# Mutating a nanobody against a YchF/TatD family DNA exonuclease

The starting design was a 121-residue nanobody that sat against a YchF/TatD family DNA exonuclease with all three CDR loops engaged. Structures and outcomes alike were computed, so every verdict came from a prediction rather than an assay.

Target sequence: MIDVHCHLEQEDYDKDRDEVIEKCKKELKAVITSCAHPKDFELTMRMVENHKNFVFASCGIHPEYIKEISEKAKDNFLELITENKEKIAAIGETGLDYWYTKEVEWREKQKQLFIQLIEVAKELNKPLIIHCRDAFEDTIKILEHEDAKQVMLHMWGGHKFLKRVLENEYYISMNTIILRSKSYRKVVRDCPLDRLMLETDAPWLAPKKLIERVETRNDPTSIKVVAEKMADIKKISFEEIWNKCGENAVNFFKLPI

Starting nanobody: QVQLQESGGGLVQPGGSLRLSCAASGFTVKKYDMSWVRQAPGEGREWVSVISARSGNTYYVDSVKGRFTIARDNVKNTLYLLMDSLKSDDTAVYYCAKYYPGVPFDEFVYWGQGTQVTVSS

Modelled complex:
Amino acid sequence: MIDVHCHLEQEDYDKDRDEVIEKCKKELKAVITSCAHPKDFELTMRMVENHKNFVFASCGIHPEYIKEISEKAKDNFLELITENKEKIAAIGETGLDYWYTKEVEWREKQKQLFIQLIEVAKELNKPLIIHCRDAFEDTIKILEHEDAKQVMLHMWGGHKFLKRVLENEYYISMNTIILRSKSYRKVVRDCPLDRLMLETDAPWLAPKKLIERVETRNDPTSIKVVAEKMADIKKISFEEIWNKCGENAVNFFKLPI
Amino acid sequence: QVQLQESGGGLVQPGGSLRLSCAASGFTVKKYDMSWVRQAPGEGREWVSVISARSGNTYYVDSVKGRFTIARDNVKNTLYLLMDSLKSDDTAVYYCAKYYPGVPFDEFVYWGQGTQVTVSS
Repeated sequence: MIDVHCHLEQEDYDKDRDEVIEKCKKELKAVITSCAHPKDFELTMRMVENHKNFVFASCGIHPEYIKEISEKAKDNFLELITENKEKIAAIGETGLDYWYTKEVEWREKQKQLFIQLIEVAKELNKPLIIHCRDAFEDTIKILEHEDAKQVMLHMWGGHKFLKRVLENEYYISMNTIILRSKSYRKVVRDCPLDRLMLETDAPWLAPKKLIERVETRNDPTSIKVVAEKMADIKKISFEEIWNKCGENAVNFFKLPI
Repeated sequence: QVQLQESGGGLVQPGGSLRLSCAASGFTVKKYDMSWVRQAPGEGREWVSVISARSGNTYYVDSVKGRFTIARDNVKNTLYLLMDSLKSDDTAVYYCAKYYPGVPFDEFVYWGQGTQVTVSS
């Protein structure tokens, strides 16, 4: 099994990051950690180097950072991604976040950054990991207009758009949100298994936090809870979910494992 | 248990200032998107301001930009709204809200009880 989206860079792991990764190795084949800000790139690359063939990296700029990243810092980071393409499995987290960003000017800047990262992904022949919050229509329109091919929609809650997602041959990854959210469960129910992958979005969304309201840190080993719930929703065996989602991830990200 | 307790509201004249506080327990404020939302009499709830868990960036509705400041004190686990140059249109019940980063608001929003702000001469 593979966790296709987590944030091992987060300060939540500063005291025990390597121990968490070693724990994950006992239960998972791989994790894809997402560098969402240029400040984390060095740490991300170090994790990949120290945990070869287990920790894989996605590199991008999360749209919520649009106001704090200068044009020069962005350009420098895009060059850094290109120069290190052999160490990078995917481009992302990238996309649109209209919950934080209400202003048309800044939404337009988010769109331009998103388009630039799509262009980098196409140039490098790397898959995309997409963030979307309150921006389903614009996200799909941009992906279609830019002719993006290798697309995974991380934690996609846009059931209304599922037909377009499938027609474009995009993938959806899902995390523990399905323990609580009917709308996300509907996405899992109606999305074909061959278009689904499993993630945790760790350190966030711990199962105990969602179910019992207990403050606790998540880690990629909770992927098993996601697979159990997905099996229940789709009315198929845990083993089928576990194996198929893992195969989807290996094939989509072209992981050498 | 998650608890959010707002305080600091009251009656103030136009042009006045108030500092709202939201004491949080049962969770770490820094780890969540935290917002102020207000509801005027007979109106729906209006988003006022949010501070991002991930970035610490602050966001404001246009009607309060330059007058209101959202802040958090991670040692006291408390969210603040500093309100300057108050106008009668700012009269409302002000709520503190907790959101999970990156998830739909409706299913993971936890609200405080609110504190009344009345701007009247």

Numbering runs sequentially along each chain, not by an antibody scheme. In CDR1, Lys30 and Lys31 formed salt bridges with target Glu11 and Asp12, and Asp33 paired with target Arg133. CDR2 gathered around target Glu64, Tyr65 and Tyr100. CDR3 rested against target Trp99 and a largely nonpolar stretch including Met155, Ile177 and Leu205.

## Round 1: arginine 54 to tyrosine

The arginine 54 to tyrosine variant was predicted to bind less tightly than the parent sequence. In CDR2, Arg54 had formed salt bridges with target Glu64 and Glu93 and lain against His62, Tyr65 and Trp204. The variant could not be placed reliably, so its contacts were unknown. A rigid ring may have fitted poorly where a flexible chain had lain. The mutation was dropped.

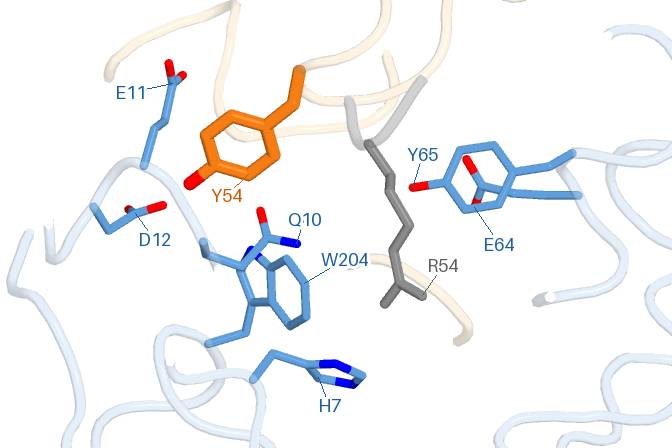
Arginine 54 (gray) to tyrosine (orange), laid onto the parent's pose, with target residues including Glu64, Tyr65 and Trp204 in blue. In every panel, a dashed line is a polar contact in that particular model; the discussion ignores those that don't recur across predictions.

## Round 2: aspartate 33 to asparagine, tyrosine 99 to glycine

The mutant combining aspartate 33 to asparagine with tyrosine 99 to glycine was expected to bind far less avidly than the parent sequence. Besides its salt bridge, binder Asp33 had hydrogen-bonded to target Tyr100, and both it and CDR3 Tyr99 had leaned on target Trp99. No dependable pose emerged. Losing the charge, the ring or both could have been responsible, and neither mutation was kept.

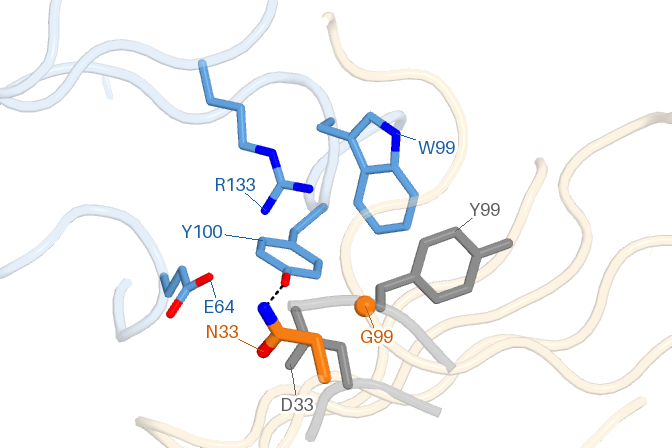
Aspartate 33 to asparagine and tyrosine 99 to glycine, with target Trp99, Tyr100 and Arg133.

## Round 3: phenylalanine 105 to alanine

Changing phenylalanine 105 to alanine left the nanobody a stronger predicted binder. The CDR3 ring had rested on target Trp99, whereas alanine made no consistent contact in this model. Elsewhere, binder Asp62 no longer sat near the like-charged target Glu103, and binder Arg54 lost its packing against target His62. The smaller residue may have let the nanobody settle more comfortably. This variant became the parent sequence.

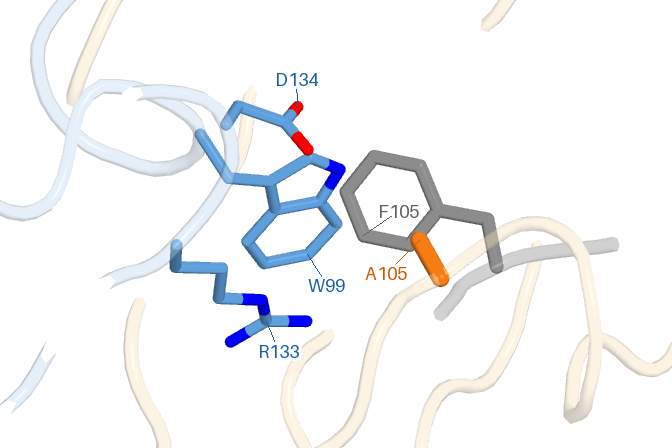
Phenylalanine 105 to alanine, with target Trp99, Arg133 and Asp134.

## Round 4: valine 103 to phenylalanine, glutamate 107 to leucine

Valine 103 to phenylalanine with glutamate 107 to leucine gave a worse predicted binder. In CDR3, Phe103 kept the backbone hydrogen bond to target Arg133 but traded target Met155 for Leu210. Binder Leu107 only grazed the surface, as the glutamate had, and binder Phe108 came off target Ile177. The added hydrophobic bulk seemed to rearrange the packing without improving it. Both mutations were discarded.

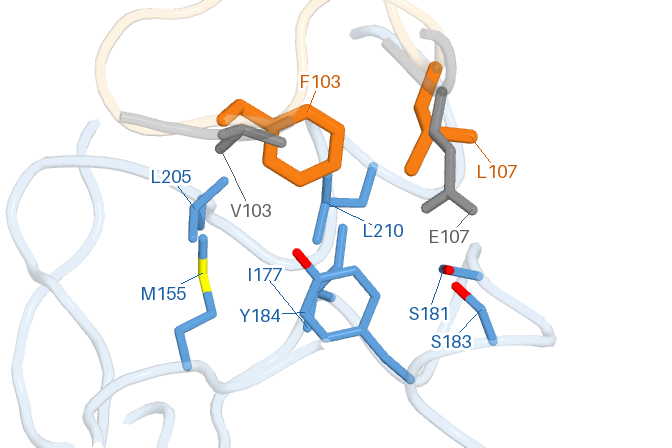
Valine 103 to phenylalanine and glutamate 107 to leucine, with target Met155, Ile177, Ser181 and Leu210.

## Round 5: lysine 31 to arginine

The lysine 31 to arginine variant was predicted to perform far better than the parent sequence. In that parent, CDR1 Lys31 had only brushed target Asp12. Arginine formed a salt bridge with it and lay against target Trp204, Thr216 and Arg217. Binder Lys30 also gained a salt bridge to target Asp12, while binder Tyr32 let go of target Lys209.

Arginine's broad, flat guanidinium group can pair with a carboxylate while packing against neighbouring side chains, which probably explained its advantage over an equally charged lysine. The mutation was carried forward.

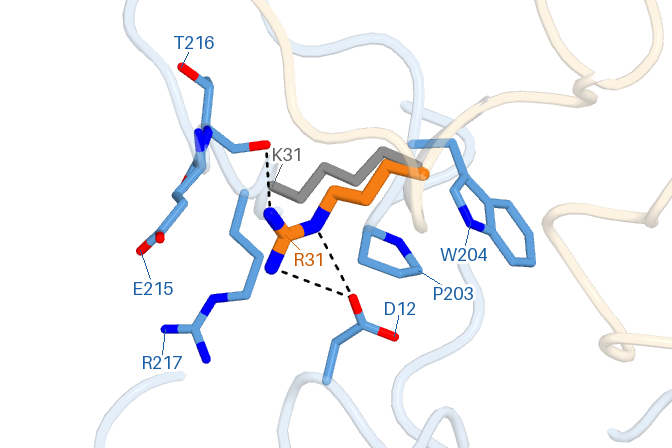
Lysine 31 to arginine, with the old binder laid onto the new pose near target Asp12, Trp204, Thr216 and Arg217.

## Round 6: arginine 54 to alanine, tyrosine 99 to methionine

The variant with arginine 54 to alanine and tyrosine 99 to methionine was predicted to bind about as well as the parent sequence. Binder Ala54 touched only target Trp204, giving up the salt bridges to Glu64 and Glu93, while binder Met99 still lay against target Trp99. Those bridges may have barely repaid the cost of burying charge, or methionine may have offset their loss. The parent sequence stood.

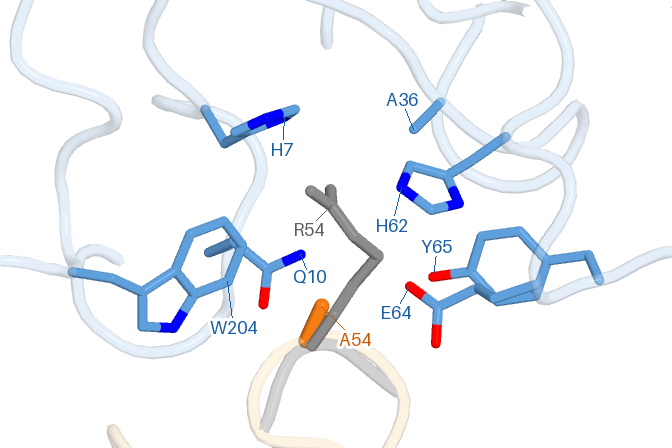
Arginine 54 to alanine, with target His62, Glu64, Tyr65 and Trp204.

## Round 7: arginine 31 to asparagine, arginine 54 to isoleucine

The mutant carrying arginine 31 to asparagine and arginine 54 to isoleucine was expected to bind far less avidly than the parent sequence. Both positions lost their salt bridges: binder Asn31 retained only target Trp204, and binder Ile54 touched target Glu64 and Trp204. Rounds 5 and 6 pointed to position 31 as the likelier cause, although a branched residue at 54 could have added to the cost. The pair was dropped.

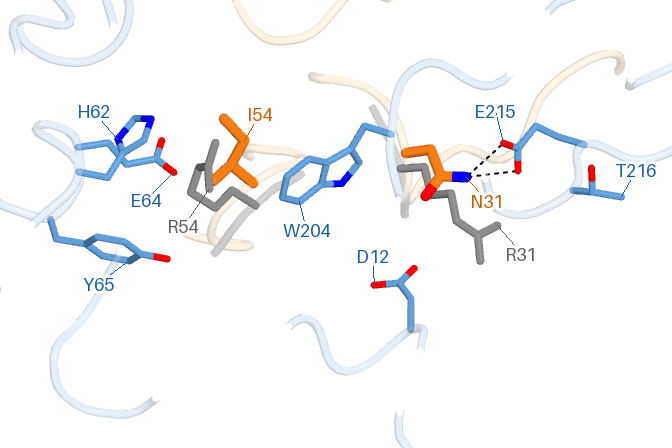
Arginine 31 to asparagine and arginine 54 to isoleucine, with target Asp12, Glu64 and Trp204.

## Round 8: aspartate 33 to threonine, serine 52 to histidine

Changing aspartate 33 to threonine and serine 52 to histidine left a far weaker predicted binder. In CDR2, Ser52 had hydrogen-bonded to target Glu64 and Tyr100, near the salt bridge between binder Asp33 and target Arg133. As in round 2, the variant's placement was uncertain. The shared loss of Asp33 suggested that its charge mattered, but histidine might also have crowded the site. Neither mutation was kept.

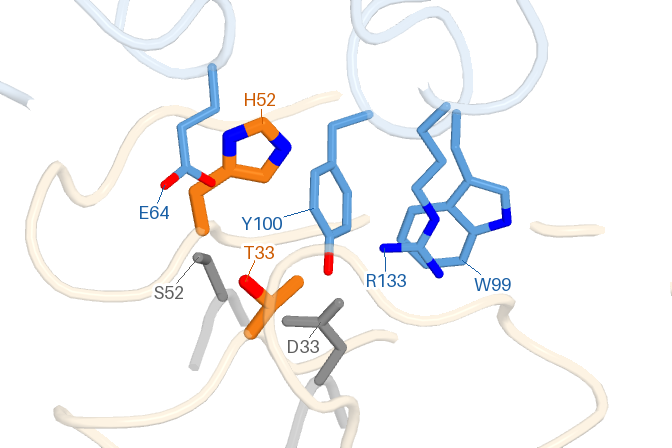
Aspartate 33 to threonine and serine 52 to histidine, with target Glu64, Tyr100 and Arg133.

## Round 9: tyrosine 59 to histidine, alanine 105 to valine

The variant with tyrosine 59 to histidine and alanine 105 to valine performed worse than the parent sequence in the prediction. CDR2 Tyr59 had hydrogen-bonded to the backbone of target Glu64 and rested on target Tyr100, whereas the shorter histidine met only target Lys102. Binder Val105 touched target Trp99, as Ala105 by then did. The lost tyrosine contacts offered a plausible cause, though renewed bulk at 105 could not be excluded. Both were discarded.

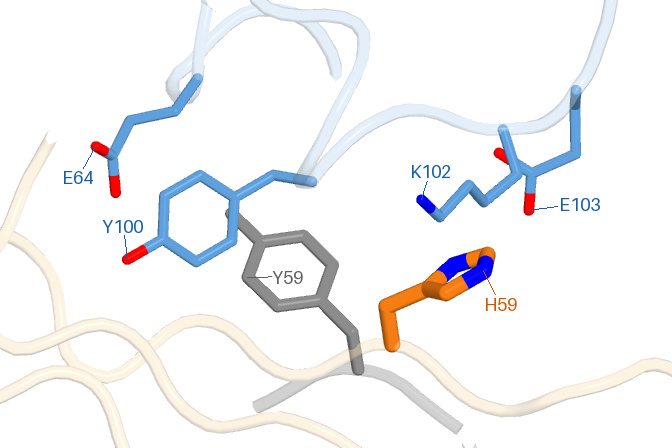
Tyrosine 59 to histidine, with target Glu64, Tyr100 and Lys102.

## Round 10: serine 52 to arginine

Serine 52 to arginine gave a worse predicted binder. The arginine gained salt bridges with target Glu64 and Asp97, but lost serine's hydrogen bond to target Tyr100 and brought positive charge close to target Arg133. Binder Val50 also came off target Trp99. Repulsion and crowding probably outweighed the new charge pairs, and serine was retained.

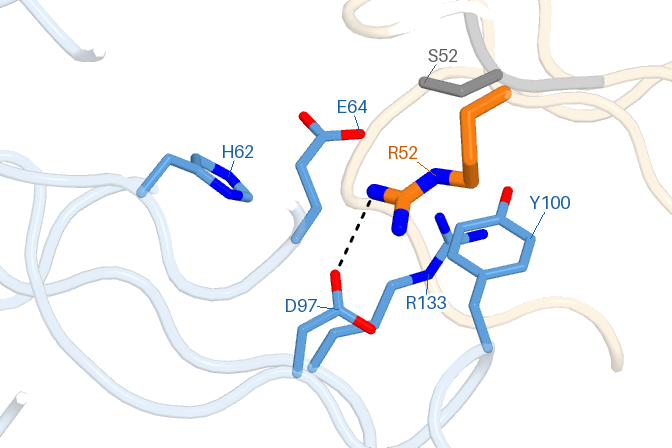
Serine 52 to arginine, with target Glu64, Asp97, Tyr100 and Arg133.

## Round 11: glycine 26 to serine

The glycine 26 to serine variant was predicted to bind about as tightly as the parent sequence. In CDR1, Gly26 had skimmed target Glu212, Arg213 and Val214. Serine made a hydrogen bond with target Glu215, but through the two backbones, so its hydroxyl apparently added little. The parent sequence was unchanged.

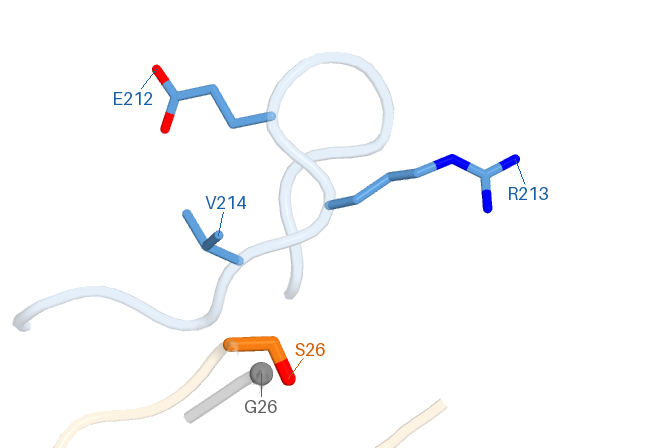
Glycine 26 to serine, with target Glu212, Arg213 and Val214.

## Round 12: glycine 26 to alanine

The glycine 26 to alanine mutant was expected to bind much as the parent sequence did. Alanine made the same backbone bond to target Glu215, suggesting that this position accepted small residues whether polar or not. Glycine stayed.

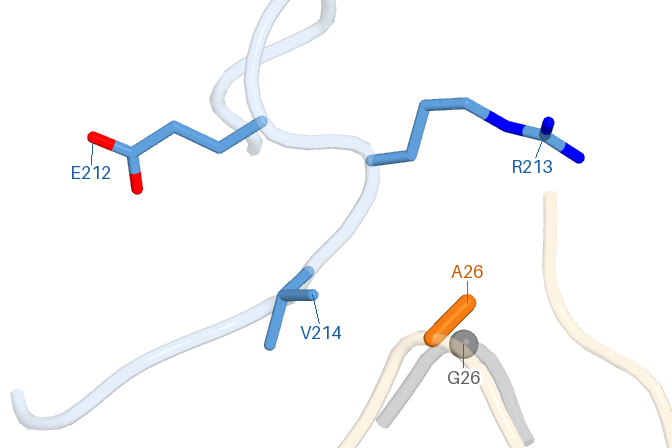
Glycine 26 to alanine, with target Glu212, Arg213 and Val214.

## Round 13: tyrosine 32 to alanine, phenylalanine 108 to leucine

Changing tyrosine 32 to alanine and phenylalanine 108 to leucine left a stronger predicted binder. CDR1 Tyr32 no longer had a lasting target contact, and alanine made none. In CDR3, Leu108 kept phenylalanine's contact with target Arg180 but lost Ser181.

The gains lay elsewhere: binder Gln1 formed a backbone hydrogen bond with target Arg213, and binder Phe27 and Tyr100 settled against target Glu215. Trimming the rings may have let this target loop come closer, though neither mutation could be credited alone. Both were carried forward.

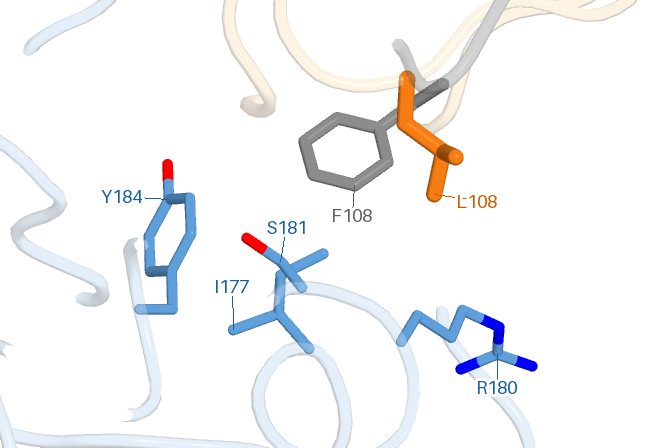
Phenylalanine 108 to leucine, with target Ile177, Arg180, Ser181 and Tyr184.

## Round 14: alanine 53 to glycine, alanine 105 to glycine

Alanine 53 to glycine with alanine 105 to glycine gave a far worse predicted binder. In CDR2, Gly53 gained a backbone hydrogen bond to target Trp204, which alanine had only grazed. Binder Gly105 lost the contact with target Trp99. Other polar contacts appeared, including a salt bridge from binder Arg54 to target Asp201, so the contacts did not readily explain so large a drop. The glycines may have made the loops too flexible. Both alanines were retained.

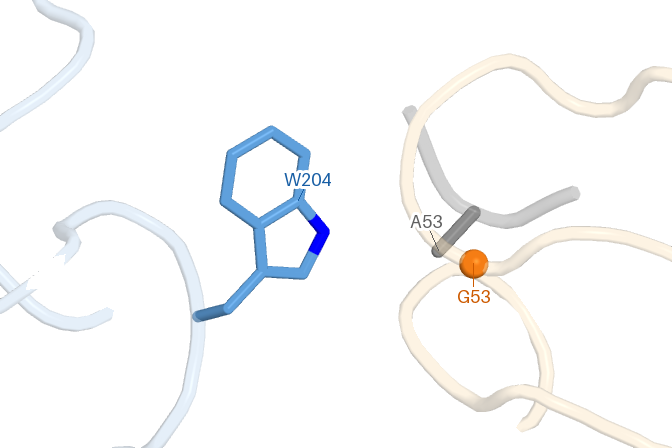
Alanine 53 to glycine, with target Trp204.

## Round 15: phenylalanine 27 to arginine

The phenylalanine 27 to arginine variant was predicted to perform far worse than the parent sequence. The CDR1 ring had lain against target Glu215. Rather than pairing with that glutamate, arginine ended up near the positive target Arg180, and the backbone bonds from binder Gln1 and Gly26 to target Arg213 and Glu215 disappeared. Repulsion and lost packing probably loosened this edge of the interface. The mutation was dropped.

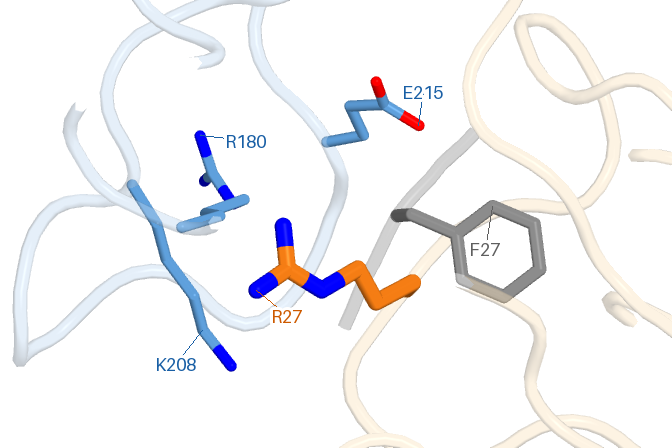
Phenylalanine 27 to arginine, with target Arg180, Lys208 and Glu215.

## The final design and what the target wanted

The best design came from round 13. It combined lysine 31 to arginine, tyrosine 32 to alanine, phenylalanine 105 to alanine and phenylalanine 108 to leucine. It was predicted to bind far better than the start, with a confidently modelled interface.

Final nanobody: QVQLQESGGGLVQPGGSLRLSCAASGFTVKRADMSWVRQAPGEGREWVSVISARSGNTYYVDSVKGRFTIARDNVKNTLYLLMDSLKSDDTAVYYCAKYYPGVPADELVYWGQGTQVTVSS

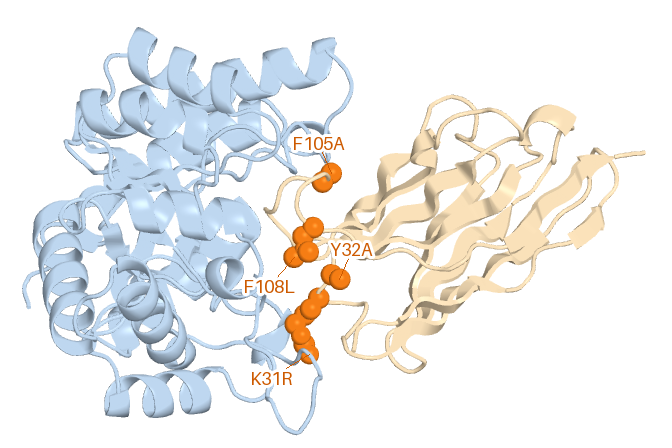
The final complex, with the target in pale blue, the binder in pale orange and side chains that differ from the start as orange spheres.

The predictions most clearly favored arginine at binder position 31, where it paired with target Asp12 and lay against Trp204. They also favored phenylalanine at 27, against target Glu215, and a small hydrogen-bonding residue at 52, between target Glu64 and Tyr100. Paired mutations suggested, less directly, keeping an acid at 33 for target Arg133, tyrosine at 59 and a compact hydrophobic residue at 103.

Elsewhere in the binder, the predictions favored less bulk: alanine at 105, and alanine at 32 together with leucine at 108. Position 26 tolerated small residues, and position 54, despite arginine's extensive contacts, accepted alanine alongside methionine at 99. The changes to avoid were arginine at 27 or 52, where it approached the target's own arginines, tyrosine at 54, added hydrophobic bulk at 103 and 107 together, and paired glycines at 53 and 105.